Redesigning a minibinder for a STAS/SEC14 domain-containing protein

The target was a STAS/SEC14 domain-containing protein from Gammaproteobacteria.

Target sequence: MEVTTQWQDNCLTVPVNTSNGSNSLYETLTEAHTVASSQSAKEGWATIFQINEETTISSIDHLSSLFDFETWAKNKGCVSLAIVMPEAMLDNYEAITPLLQLMHKRARVFFNLEDAQQWSIEMKQARRRELLH

Starting binder sequence: MDLEEVEKELMEAIEKNDFKKFLRLLSSFVKDFFKEHGEDSEEWEELKDFVYSAFRDFKIAKKIIEKLSQ

Every structure and binding outcome described here came from computation rather than experiment.

The first mutant, L26V/S27L, underperformed the starting binder in silico by a wide margin, and no reliable complex emerged. In the binder's second helix, L26 had rested against target L99, while S27 hydrogen-bonded to the backbone of target A95. Valine has a shorter reach and leucine's side chain cannot hydrogen-bond, so either replacement could have been responsible. The starting binder remained the template, meaning the best design so far, on which each mutant was built and against which it was judged.

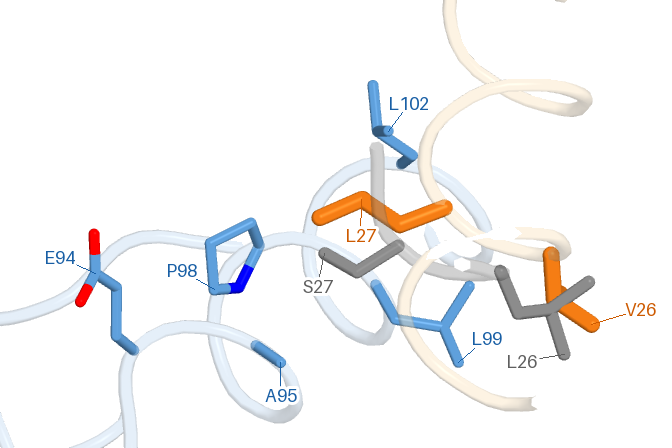
L26V/S27L near target A95, P98 and L99, with old side chains in gray, new ones in orange and target residues in blue. These views use one predicted model apiece and draw its polar contacts as dashes; the text follows the consensus of the predictions, so the two can differ.

R24K/F55I was predicted to boost binding. Binder position 24 made no consistent contact as either residue. In the third helix, I55 touched the same target residues as the phenylalanine had: I60, L63, S64 and F67. Binder K59 gained packing against target S64, while binder Y52 lost a hydrogen bond to the target's F67 backbone. A compact hydrophobic side chain may have fitted this patch better, although F55I was not tested alone. This mutant became the template.

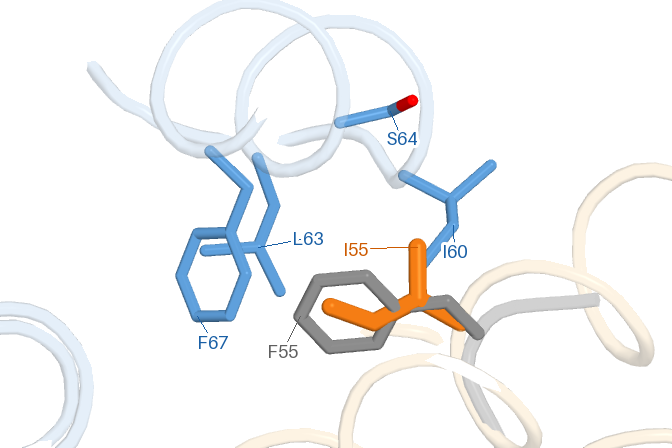
F55I beside target I60, L63, S64 and F67.

With F22L/L26I, predicted binding fell sharply and the binder had no dependable pose. Binder F22 had lain against target I60, and binder L26 against target L99. Both replacements kept the hydrophobic character, which suggested that shape mattered too at one or both of these second-helix positions.

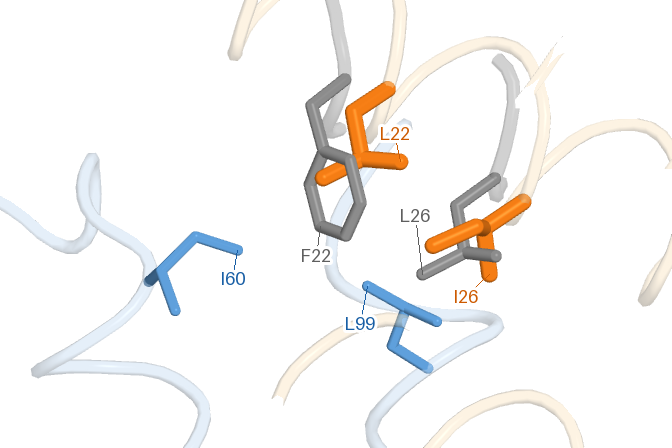
F22L/L26I with target I60 and L99.

Y52V left predicted binding about the same, and the template was kept. In the template, this third-helix tyrosine only grazed target D68, and the valine only grazed target F67. The ring and its hydroxyl apparently contributed little at this stage.

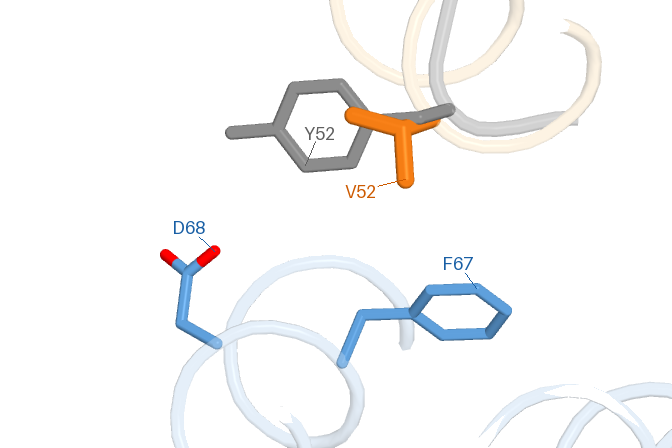
Y52V near target F67 and D68.

The triple mutant F19L/L23F/I55V performed on a par with the template in silico and was not adopted. Binder L19 kept target S59 and I60 but let go of S58 and L63, and binder V55 also lost L63. The larger F23 gave up target A95, kept I96 and reached I60 and L63, perhaps filling the space its shrunken neighbors had left. Other contacts came and went, including a new salt bridge from binder E45 to target K74, with no net benefit.

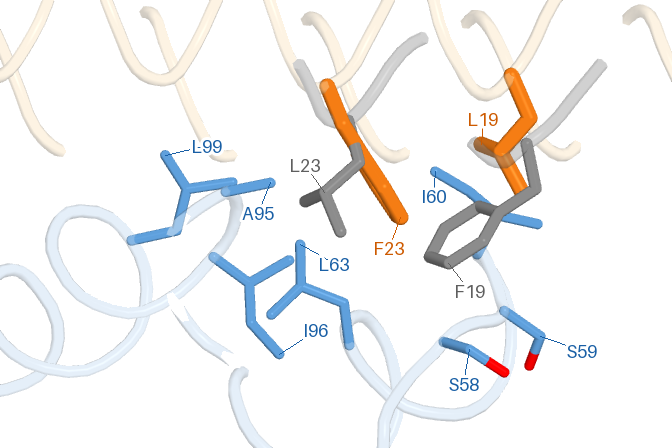
F19L/L23F among target S58, S59, I60, L63, A95 and I96.

L47D/K48E/Y52N, all in the third helix, was predicted to diminish binding severely and gave no credible complex. Binder L47 and K48 had both packed against target L102, whereas Y52 had only a marginal contact. Glutamate at 48 might have relieved the like-charge pairing with target K74. However, aspartate at 47 put a charge where leucine had met leucine, a plausible cost that these combined replacements could not confirm.

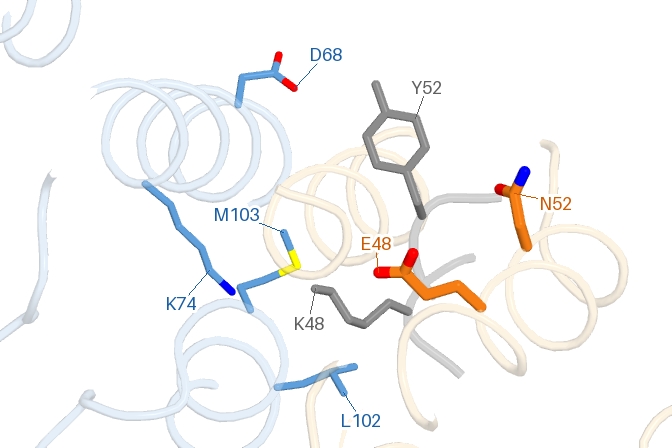
K48E/Y52N overlaid on the template's pose, with target D68, K74, L102 and M103.

E39R/F58L/K59L also underperformed badly in silico, with no trustworthy pose. Binder E39, in a loop, had only brushed target K105, and arginine would bring a like charge to that spot. In the third helix, F58 and K59 had both contacted target I60, and K59 also hydrogen-bonded to target S64. Repulsion, the missing ring and the missing hydrogen bond were all possible causes.

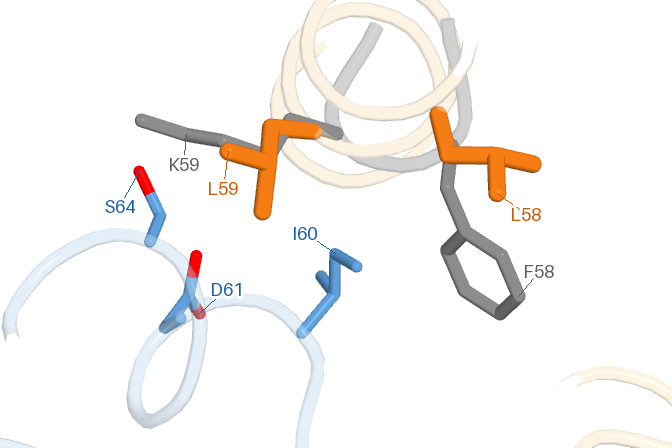
F58L/K59L overlaid on the template's pose, beside target I60, D61 and S64.

On its own, L26I made no appreciable difference to predicted binding and was not carried forward. Isoleucine sat against target L99 just as leucine had. That shifted suspicion for the earlier F22L/L26I result onto F22L, either alone or in combination with L26I.

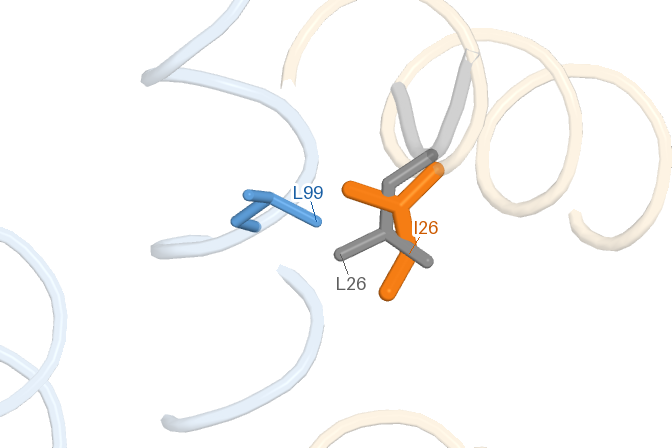
L26I next to target L99.

For F19Y/S27F/F34Y, the prediction was a steep loss of binding and no settled pose. Binder F19 had covered target S58, S59, I60 and L63, and binder F34 had met target P98, Q101 and L102. Each ring gained a hydroxyl, which can be costly to bury. Meanwhile, phenylalanine replaced the small, hydrogen-bonding S27 beside target A95, where it may simply have been too large.

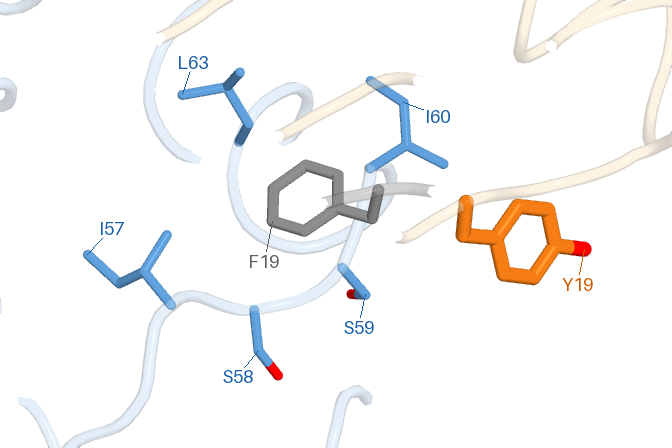
F19Y with target I57, S58, S59, I60 and L63.

L26V/V30Y/F34T fell far below the template in silico, and its placement on the target was uncertain. These three positions on successive turns of the second helix had together covered target P98, L99, Q101 and L102. Tyrosine may have crowded the site that suited V30, while the smaller residues on either side offered less packing surface.

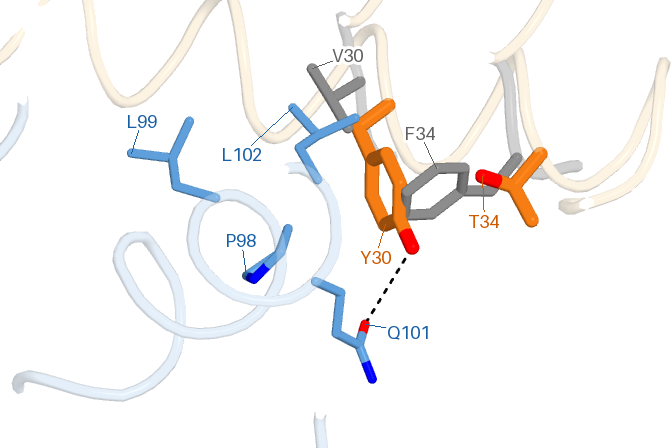
V30Y/F34T near target P98, L99, Q101 and L102.

Next came F19H/L23P/E39A, which was predicted to diminish binding greatly and yielded no convincing complex. Binder L23 had packed against target A95 and I96 from within the second helix, where proline would be expected to disrupt backbone hydrogen bonding. Histidine also made position 19 more polar beside target I60 and L63. Losing the faint contact between binder E39 and target K105 seemed a less likely cause.

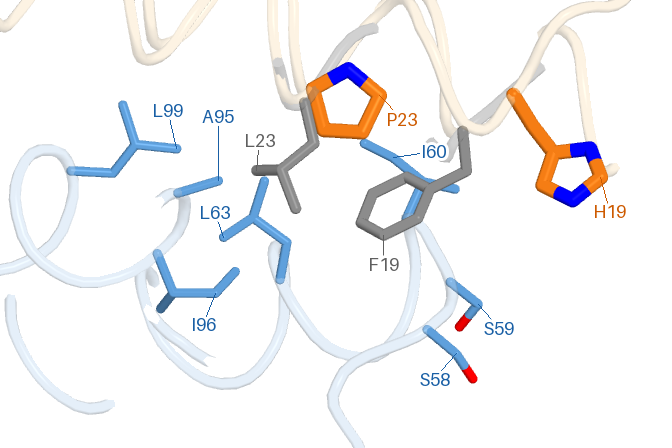
F19H/L23P overlaid on the template's pose, with target S59, I60, L63, A95 and I96.

F22Y/L26I underperformed heavily in silico, again without a reliable pose. Since L26I alone had been tolerated against target L99, the tyrosine facing target I60 was the likelier problem. Together with the F22L mutant, this suggested that position 22 preferred a ring with no polar group, at least alongside I26.

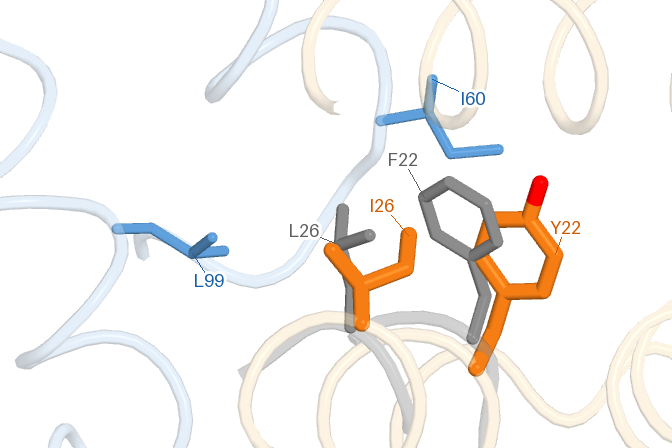
F22Y/L26I beside target I60 and L99.

The single replacement K48W outperformed the template in silico. The binder's lysine had touched target L102 but sat close to the like charge of target K74. Tryptophan removed that pairing, kept L102 and added target F67, so both reduced repulsion and broader hydrophobic contact may have helped. Elsewhere, binder S27 gained target L99 and binder W44 gained target H104, while the binder's F19 lost L63 and its D40 lost a salt bridge to K105. K48W joined the template.

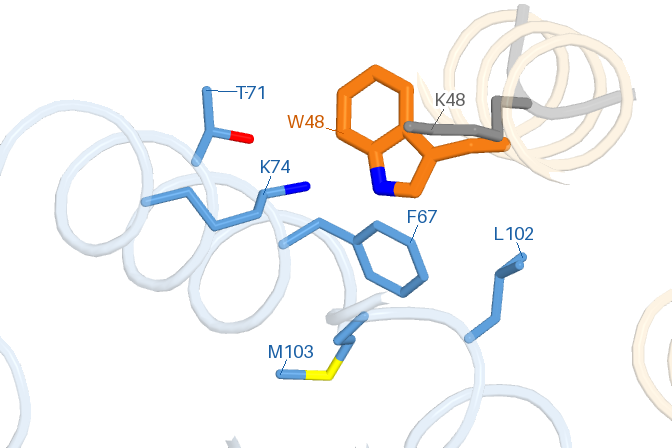
K48W among target F67, T71, K74, L102 and M103.

L23V/F34K/F58Y was predicted to boost binding further. Binder L23 had by now touched only target I96, yet the smaller valine met A95, I96 and L99, perhaps by letting the helix settle differently. Binder K34 gave up the phenylalanine's packing on target Q101 and L102, retaining just a slight touch on L102, and binder Y58 kept target I60. The binder's F19 regained L63 and its W48 reached T71, while its V30 lost P98 and L99. No single replacement could be credited, and all three entered the template.

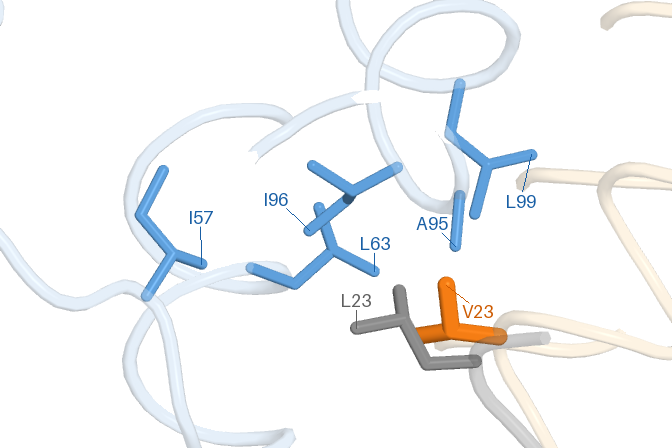
L23V with target I57, L63, A95, I96 and L99.

Predicted binding dropped steeply with S27G/Y58H/S69N, which had no well-defined pose. Binder S27 had hydrogen-bonded to the target's A95 backbone and touched P98, and glycine both removes the hydroxyl and tends to loosen helices. Histidine at 58 offered target I60 a smaller, more polar ring. Binder S69 had made no consistent contact.

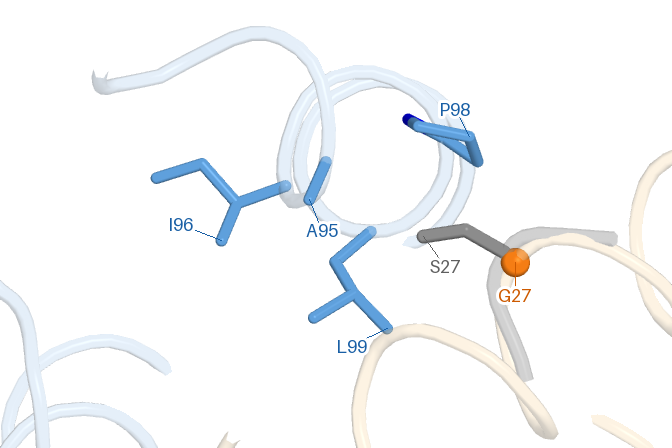
S27G near target A95, I96, P98 and L99.

K31S/W44Y underperformed in silico, though a complex still formed in the model. Binder K31 had packed against target P98, which serine scarcely reached. In the third helix, W44 had spanned target L102, H104 and K105, whereas tyrosine held only L102. Binder V30 regained target P98 and L99, and the salt bridge from binder D40 to target K105 returned, but binder V23 lost target L99. The gains apparently did not make up for the two shorter side chains, and the template stayed as it was.

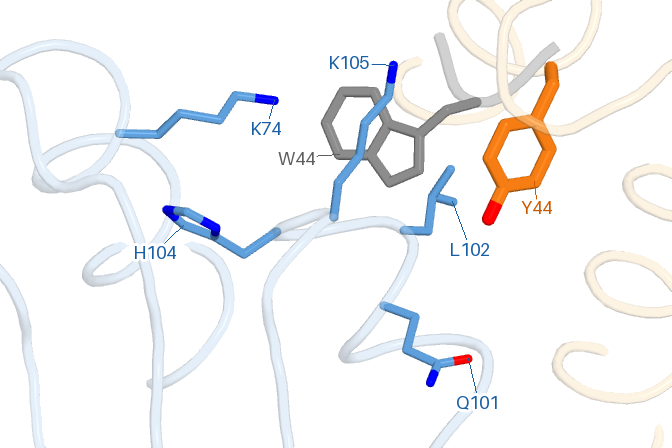
W44Y beside target L102, H104 and K105.

The best design overall therefore carried L23V/R24K/F34K/K48W/F55I/F58Y. It far outperformed the starting binder in silico, and its interface was modelled with confidence.

Final binder sequence: MDLEEVEKELMEAIEKNDFKKFVKLLSSFVKDFKKEHGEDSEEWEELWDFVYSAIRDYKIAKKIIEKLSQ

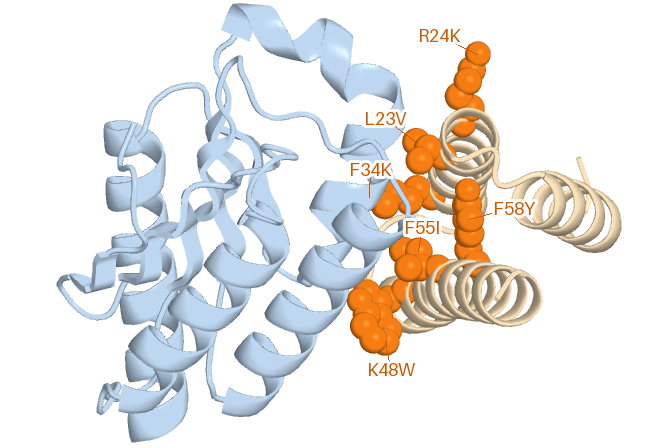
The whole final complex, with the target in pale blue, the binder in pale orange and the side chains that differ from the start as orange spheres.

The predictions favored a binder that covers two largely hydrophobic stretches of this target. Around target I60, L63 and F67, they favored phenylalanine at binder positions 19 and 22, a compact hydrophobic residue such as isoleucine at 55, and phenylalanine or tyrosine at 58. Along target A95 to L102, they favored valine at binder 23, leucine or isoleucine at 26, and a cluster of W44, L47, W48 and V51 around target L102. Tryptophan in place of lysine at 48 was the only gain traced to a single replacement. The best model also kept polar links from binder S27 to the target's A95 backbone and from binder K62 to target D61, along with binder K31 packed against target P98. Positions 34 and 52 appeared more forgiving, accepting lysine and valine respectively.

The predictions argued against a positive charge near target K74, an acidic residue at binder 47, proline or glycine in the second helix, replacing F22 or S27, and shrinking K31 and W44 together. Most of those cautions came from mutants with several replacements, so they remain inferences about which change mattered.